Student: The target is the bacterial medium/long-chain acyl-CoA thioesterase YigI: MSLTDDFKWVMNAPFLKLLGLEAVGVESGKVVSRLTVREDHHQQNGYVHAGVVGTMADHTAGAASATVMAEGFMPLTIEFKVNLLRPAVGRALVCEAKVLKAGKAVTVAESEVFAEDDNGEHKLVAKATVTLAVVPRR

The starting nanobody, numbered sequentially along its chain, is: QVQLQESGGGLVQAGGSLRLSCAASGYTSSIYNNGWYRQAPGKEREFVAAIYIDGGTSYADSVKGRFTISRDNAKNTVYLQMNSLKPEDTAVYYCAATDLFDSLKKYWGQGTQVTVSS

A model of the two together, with the target as the first chain:
Amino acid sequence: MSLTDDFKWVMNAPFLKLLGLEAVGVESGKVVSRLTVREDHHQQNGYVHAGVVGTMADHTAGAASATVMAEGFMPLTIEFKVNLLRPAVGRALVCEAKVLKAGKAVTVAESEVFAEDDNGEHKLVAKATVTLAVVPRR
Amino acid sequence: QVQLQESGGGLVQAGGSLRLSCAASGYTSSIYNNGWYRQAPGKEREFVAAIYIDGGTSYADSVKGRFTISRDNAKNTVYLQMNSLKPEDTAVYYCAATDLFDSLKKYWGQGTQVTVSS
Repeated sequence: MSLTDDFKWVMNAPFLKLLGLEAVGVESGKVVSRLTVREDHHQQNGYVHAGVVGTMADHTAGAASATVMAEGFMPLTIEFKVNLLRPAVGRALVCEAKVLKAGKAVTVAESEVFAEDDNGEHKLVAKATVTLAVVPRR
Repeated sequence: QVQLQESGGGLVQAGGSLRLSCAASGYTSSIYNNGWYRQAPGKEREFVAAIYIDGGTSYADSVKGRFTISRDNAKNTVYLQMNSLKPEDTAVYYCAATDLFDSLKKYWGQGTQVTVSS
């Protein structure tokens, strides 16, 4: 199965284009995504909005899950929980997702979101567990 | 596994120039950001310059306008052009790279000595 077509479809969602979220690394069971922080990503106190962080965590986990699903299947998120560990401040956010368990009906993945500072140093700002249904793609 | 090897260090007169190179080998597709750090005797290692995956760059205030970081992706090599060198630039210079799939993991070279004499 080609990872390219399924992966491109997952990463072409219009909402990701709105956020500026892009994949920067892909391997089986692992995806890294990145966005450059913009003013319209901020919440009222100048931190990146939790909705942006949550979308990164969820979608990147979905992309990672797609890399290990059999041809003809796609991930659909059932639930995810995000723990926000630090204020998200930096020039960019980077999300690393990995598959923890690829079951026949359900895949469980984990996402870690990091803030990248002006020196390129990373600090963990959020961690998520994402549960995804394995469903046929029409 | 990524390996980094610096080269180009040496002795140079104040006001002179030197170009450092950092060649990467191994699993170089796992490199995310590249950077240069330096450590003078008796001091902590300090940030010098970074080049990000998007091509953006950043510099420590002490080297802005004098140093330039660049990257040749075809050669898997990062450069630090150091101009208008001063005695306080004397240090061991280390190249560093961050891992794409493990943001807290860094790869370090062994370092190259730069000595600026007055």

Tutor: All structures and binding effects discussed here are computed predictions, not measurements.

Student: What does S103E in the binder's CDR3 do?

Tutor: The modelled interface deteriorates. Ser103 hydrogen-bonds to the target's Glu96 and His122 through its side chain. Glutamate loses both bonds, though the backbone bond to Glu96 remains, and lies against target Phe114 and Glu112. Repulsion from Glu112 may add to the cost, and a few contacts gained elsewhere do not make up for it.

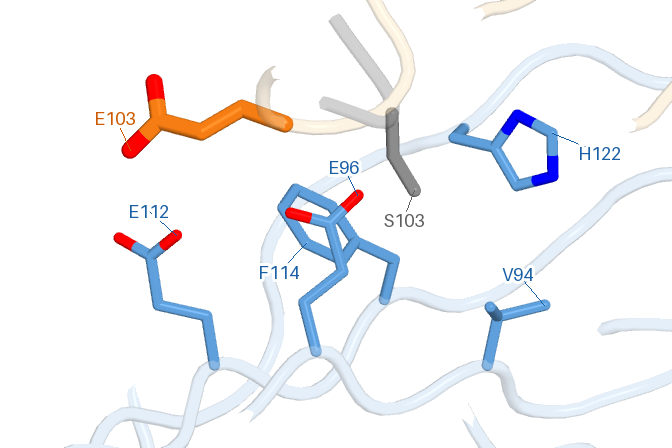
S103E is shown with the old side chain in gray, the new one in orange, and target residues including Glu96, Glu112, Phe114 and His122 in blue. Here and below, any dashes link polar atoms that lie close in one sampled model; the discussion ignores those that don't recur across predictions.

Student: And L100N, in the same loop?

Tutor: It is predicted to be very harmful. Leu100 rests on a nonpolar patch of strand formed by the target's Val24, Gly25 and Val32. Asparagine is similar in size but polar, and probably finds little there to hydrogen-bond with. This design has no reliable binding geometry, so its contacts cannot be described.

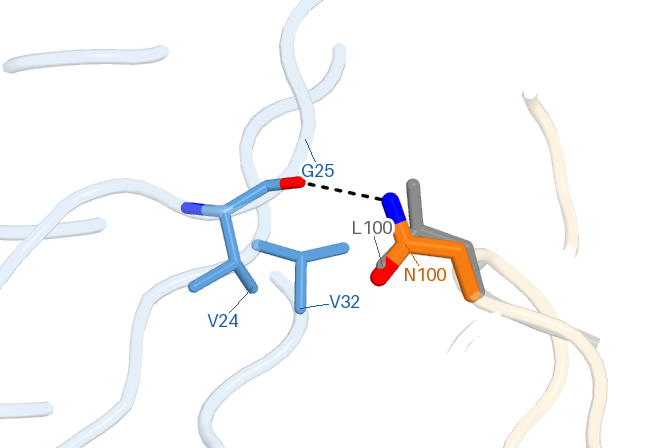
L100N is shown with target Val24, Gly25 and Val32.

Student: What about F101Q next door?

Tutor: The modelled interface deteriorates sharply. The Phe101 ring covers target Gly25, Val26, Glu27, Lys30 and Val32, and with glutamine the binder cannot be placed with confidence. A flexible amide seems a poor substitute for a broad, flat ring lying across these strands.

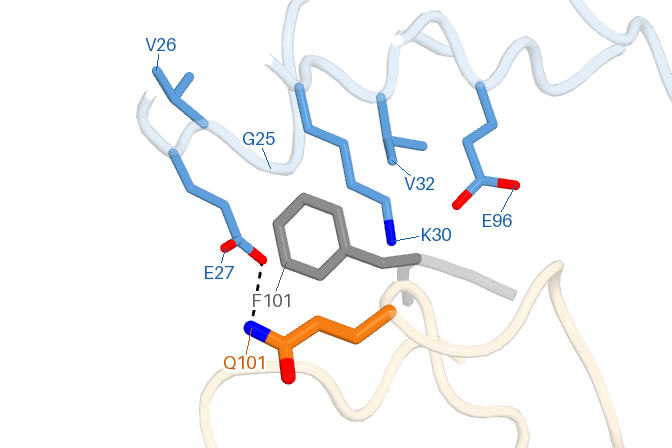
F101Q appears beside target Gly25, Val26, Glu27, Lys30 and Val32.

Student: How does the design with D102S fare?

Tutor: The modelled interface improves, and this design replaces the starting one as the incumbent. Both aspartate and serine only graze target Glu96, so the benefit may come from removing a negative charge near an acidic surface. The CDR3 neighbours also shift. Binder Ser103 trades its side-chain bond to Glu96 for one to target Glu112 and leaves Phe114, binder Leu104 gains target Val94 and His122, and binder Leu100 loses Gly25.

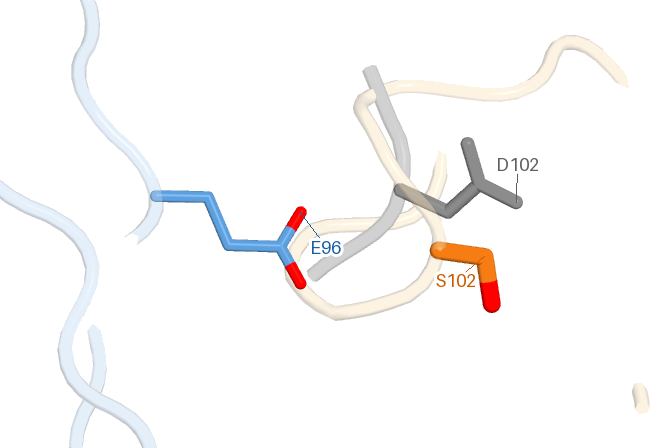
D102S is shown next to target Glu96.

Student: With Ser102 carried forward, what does F101L do?

Tutor: This mutation is predicted to be strongly harmful. Where phenylalanine spans the target from Gly25 to Glu27 and across to Lys30 and Val32, leucine yields no dependable arrangement of the complex. Being hydrophobic is apparently not enough, and the ring's area or flatness may matter too.

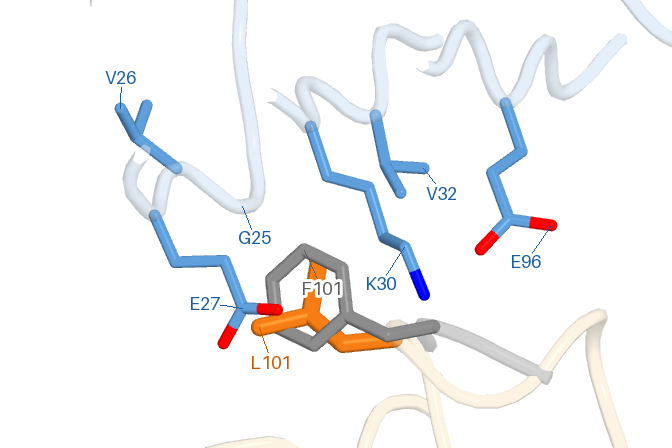
F101L is drawn with target Gly25, Val26, Glu27, Lys30 and Val32.

Student: What happens with Y52N in CDR2?

Tutor: It is predicted to be helpful, and it joins D102S in the incumbent. Tyr52 lies against target Arg91 and Gly120 and hydrogen-bonds to the backbones of Asp118 and Gly120. Asparagine gives that up and only brushes Arg91 in this design. The contacts do not explain the gain, which shows that a residue can touch a lot of the target and still be replaceable.

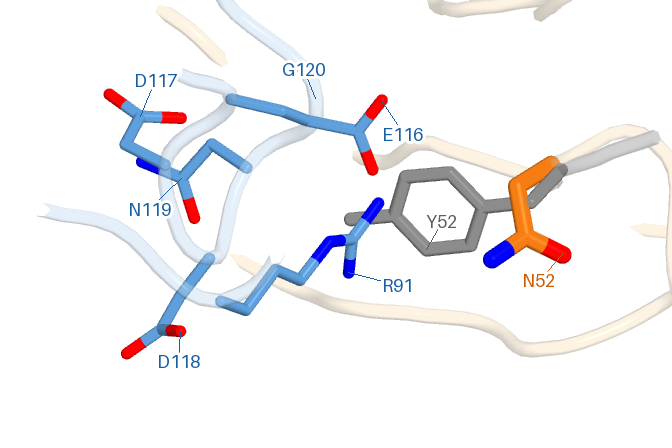
Y52N is shown with target Arg91 and the stretch from Glu116 to Gly120.

Student: And Y32F in CDR1?

Tutor: The modelled interface deteriorates greatly. The binder's Tyr32 hydrogen-bonds to target Arg34 and Glu116 while nestling against them, Val94 and His122. Phenylalanine lacks only the hydroxyl, yet the binder's position becomes uncertain. The likely lesson is that this hydroxyl anchors the ring between two charged groups.

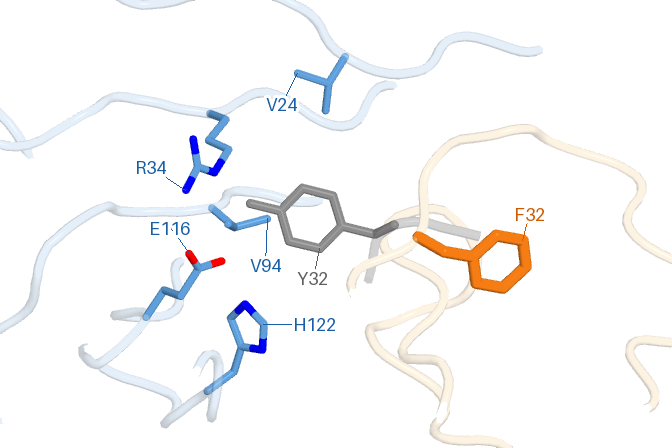
Y32F appears among target Arg34, Val94, Glu116 and His122.

Student: What does S58R in CDR2 do?

Tutor: It is predicted to be harmful. Ser58 hydrogen-bonds to the backbone of target Asp118. Arginine keeps that bond and adds contact with target Arg91, but this brings two positive charges together. Their repulsion probably outweighs the extra packing.

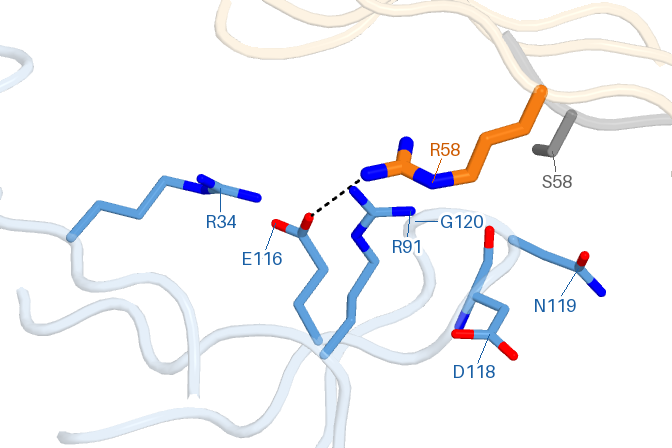
S58R is shown with target residues including Arg91 and Asp118.

Student: How about F101H in CDR3?

Tutor: The modelled interface deteriorates severely. Phenylalanine's seat on the target around Gly25 and Val32 gives way to a complex with no trustworthy geometry. Histidine is flat and aromatic, but it is smaller and more polar, which suggests that a ring alone does not satisfy this site.

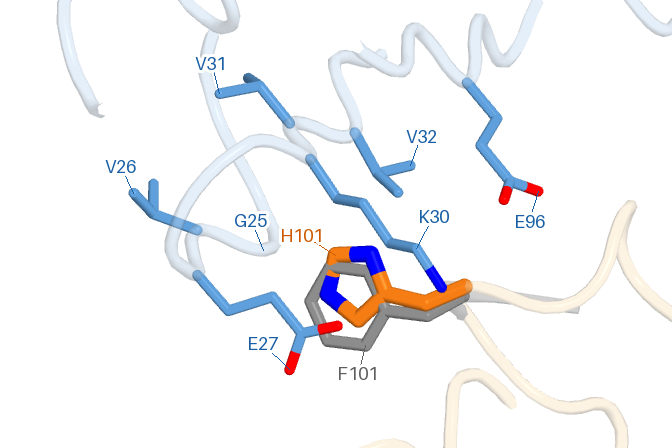
F101H is drawn beside target Gly25 to Glu27 and Lys30 to Val32.

Student: And F101D?

Tutor: That mutation is predicted to be very harmful as well, and the binder has no settled placement. Aspartate removes the ring that covers target Gly25 and Val32 and would bring a negative charge near Glu27. Target Lys30 is close by, but a possible charge partner does not seem to replace the broad nonpolar contact.

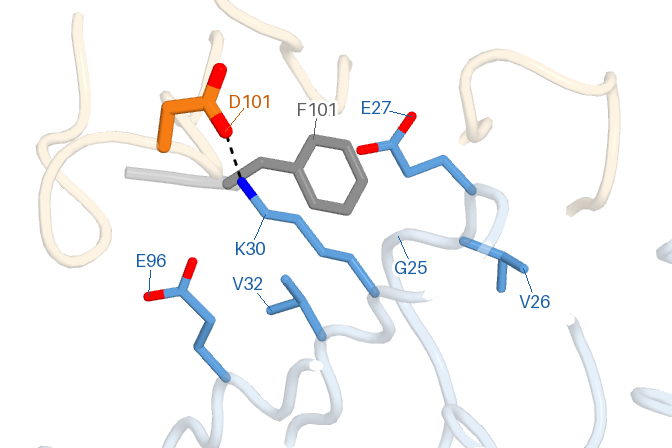
F101D is shown with target Gly25, Glu27, Lys30, Val32 and Glu96.

Student: What is the effect of L100V?

Tutor: The modelled interface deteriorates. In the incumbent, Leu100 leans on target Val32, and valine keeps that contact, so the partners alone do not explain the loss. Valine is shorter and branches nearer the backbone, so it may fit the patch less snugly.

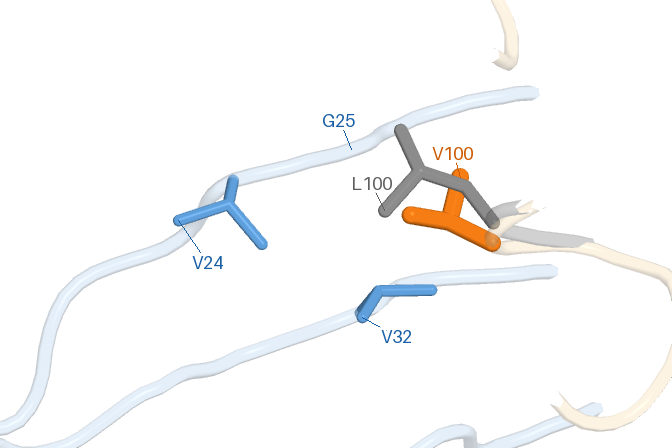
L100V appears with target Val24, Gly25 and Val32.

Student: And L100S at the same position?

Tutor: Serine is predicted to be highly harmful. It leaves the docking uncertain, whereas leucine sits against target Val32. Being small and polar, serine presumably offers too little nonpolar surface. That fits the large loss with asparagine and the milder one with valine.

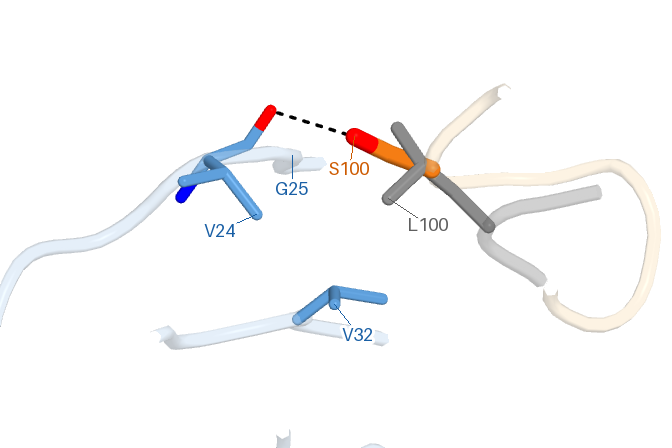
L100S is drawn near target Val24, Gly25 and Val32.

Student: What about a larger side chain, with L100Y?

Tutor: Again the modelled interface deteriorates sharply, and no credible binding mode replaces leucine's contact with target Val32. Tyrosine has ample surface, but its long, rigid ring may not fit. Together, the mutations here suggest a need for both aliphatic character and roughly leucine's size.

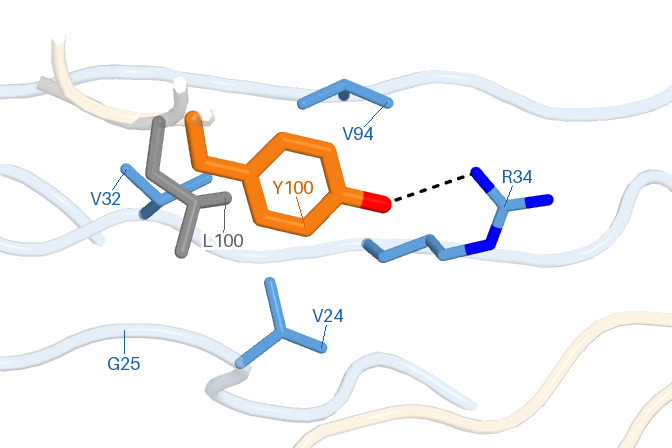
L100Y is shown with target Val24, Gly25, Val32, Arg34 and Val94.

Student: How does S103T fare?

Tutor: It is predicted to be very harmful. The incumbent's Ser103 hydrogen-bonds to target Glu112 through its side chain and to Glu96 through its backbone. Threonine keeps the backbone bond and touches target Phe114, but loses the Glu112 bond despite having a hydroxyl. Its extra methyl group may turn that hydroxyl away.

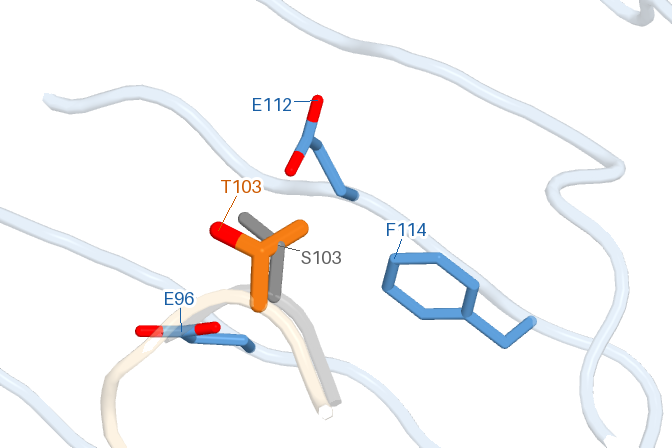
S103T appears beside target Glu96, Glu112 and Phe114.

Student: What does K106R, further along CDR3, do?

Tutor: The modelled interface improves, so the incumbent now carries K106R with D102S and Y52N. Lys106 forms a salt bridge with target Glu121. Arginine preserves the bridge and also lies against that residue. Its broad, flat guanidinium group plausibly allows a closer fit with the same charge.

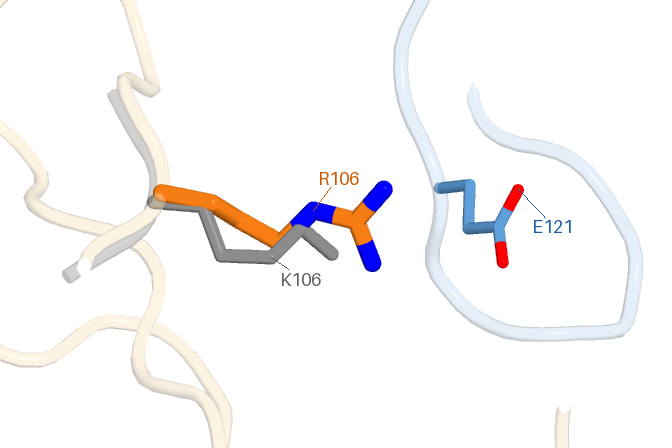
K106R is shown with target Glu121.

Student: And S103L on that background?

Tutor: This one is predicted to be harmful. Leucine contacts target Val94, Glu96, Phe114 and His122 and retains the backbone bond to Glu96, while binder Ser102 adds another. However, the bond to target Glu112 disappears, and binder Leu104 loses touch with Val94. Glutamate, threonine and leucine all forfeit serine's side-chain hydrogen bonding, a likely shared cost, though that does not explain why threonine suffers most.

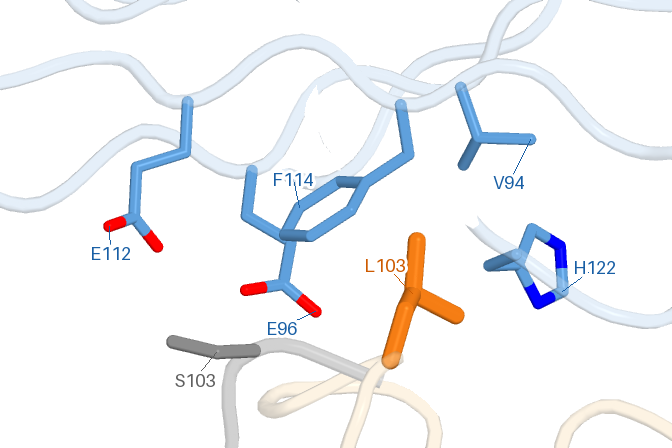
S103L is drawn among target Val94, Glu96, Glu112, Phe114 and His122.

Student: What happens with L104P?

Tutor: The modelled interface deteriorates greatly. Leu104 fits against target Val94, Phe114 and His122, and the proline design cannot be positioned reliably. Proline has less reach, restricts the backbone and lacks an amide hydrogen, so lost packing, a distorted CDR3 or both could be responsible.

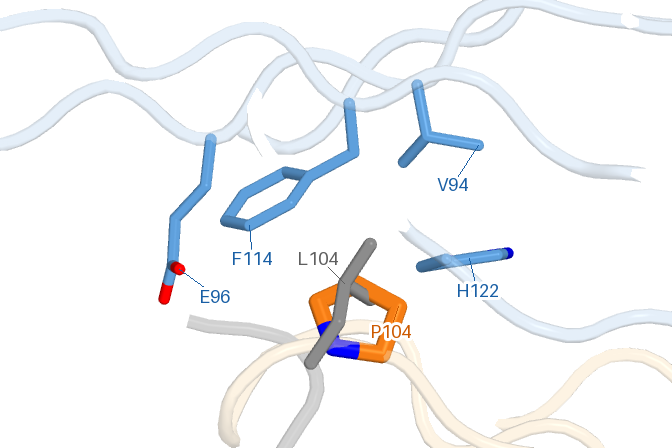
L104P is shown with target Val94, Glu96, Phe114 and His122.

Student: And I53V in CDR2?

Tutor: It is predicted to be harmful, so the incumbent keeps Ile53. Neither that isoleucine nor the valine makes a consistent contact with the target, so the contacts offer no explanation. An indirect effect on loop shape is possible.

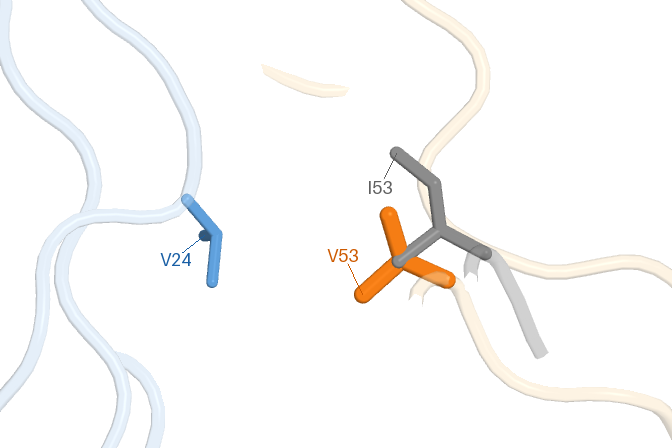
I53V appears with target Val24.

Student: Which design comes out best overall?

Tutor: The one combining D102S, Y52N and K106R. Its modelled interface is greatly improved over the start, although confidence in that interface is only moderate. Its sequence is: QVQLQESGGGLVQAGGSLRLSCAASGYTSSIYNNGWYRQAPGKEREFVAAINIDGGTSYADSVKGRFTISRDNAKNTVYLQMNSLKPEDTAVYYCAATDLFSSLKRYWGQGTQVTVSS

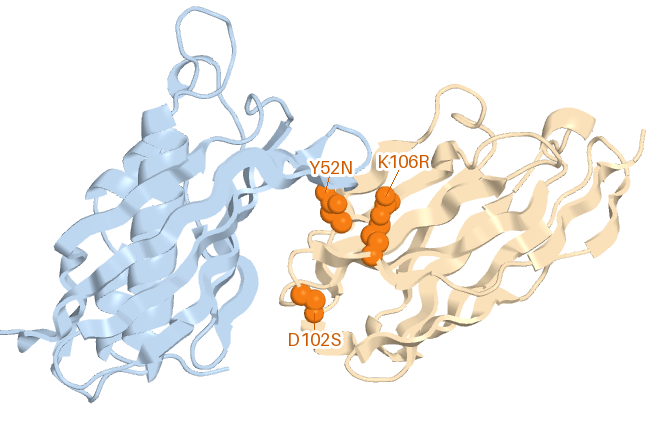
The whole final complex is shown with the target in pale blue, the binder in pale orange, and the side chains changed by D102S, Y52N and K106R as orange spheres.

Student: So what does this target want from a binder?

Tutor: The predictions favor a CDR3 that lays well-fitted nonpolar side chains on the target's strands. That means leucine at binder position 100 against Val32, phenylalanine at 101 across Gly25 to Glu27, Lys30 and Val32, and leucine at 104 against Val94, Phe114 and His122.

Around these, they favor precise polar contacts: tyrosine at 32 bonding to target Arg34 and Glu116, serine at 103 bonding to Glu112 and, through its backbone, Glu96, and arginine at 106 pairing with Glu121. Small, neutral polar residues are preferred at the other positions, with serine at 102 near target Glu96, serine at 58 by the Asp118 backbone, and asparagine at 52, which hydrogen-bonds to Arg91 in the final model.

They disfavor acidic side chains near target Glu96 and Glu112, and a positive charge beside Arg91. In the binder, they also argue against polar or bulky replacements for Leu100 and proline at 104. Even conservative mutations such as Y32F, F101L and S103T are predicted to be very harmful, so those positions appear to need the exact side chain.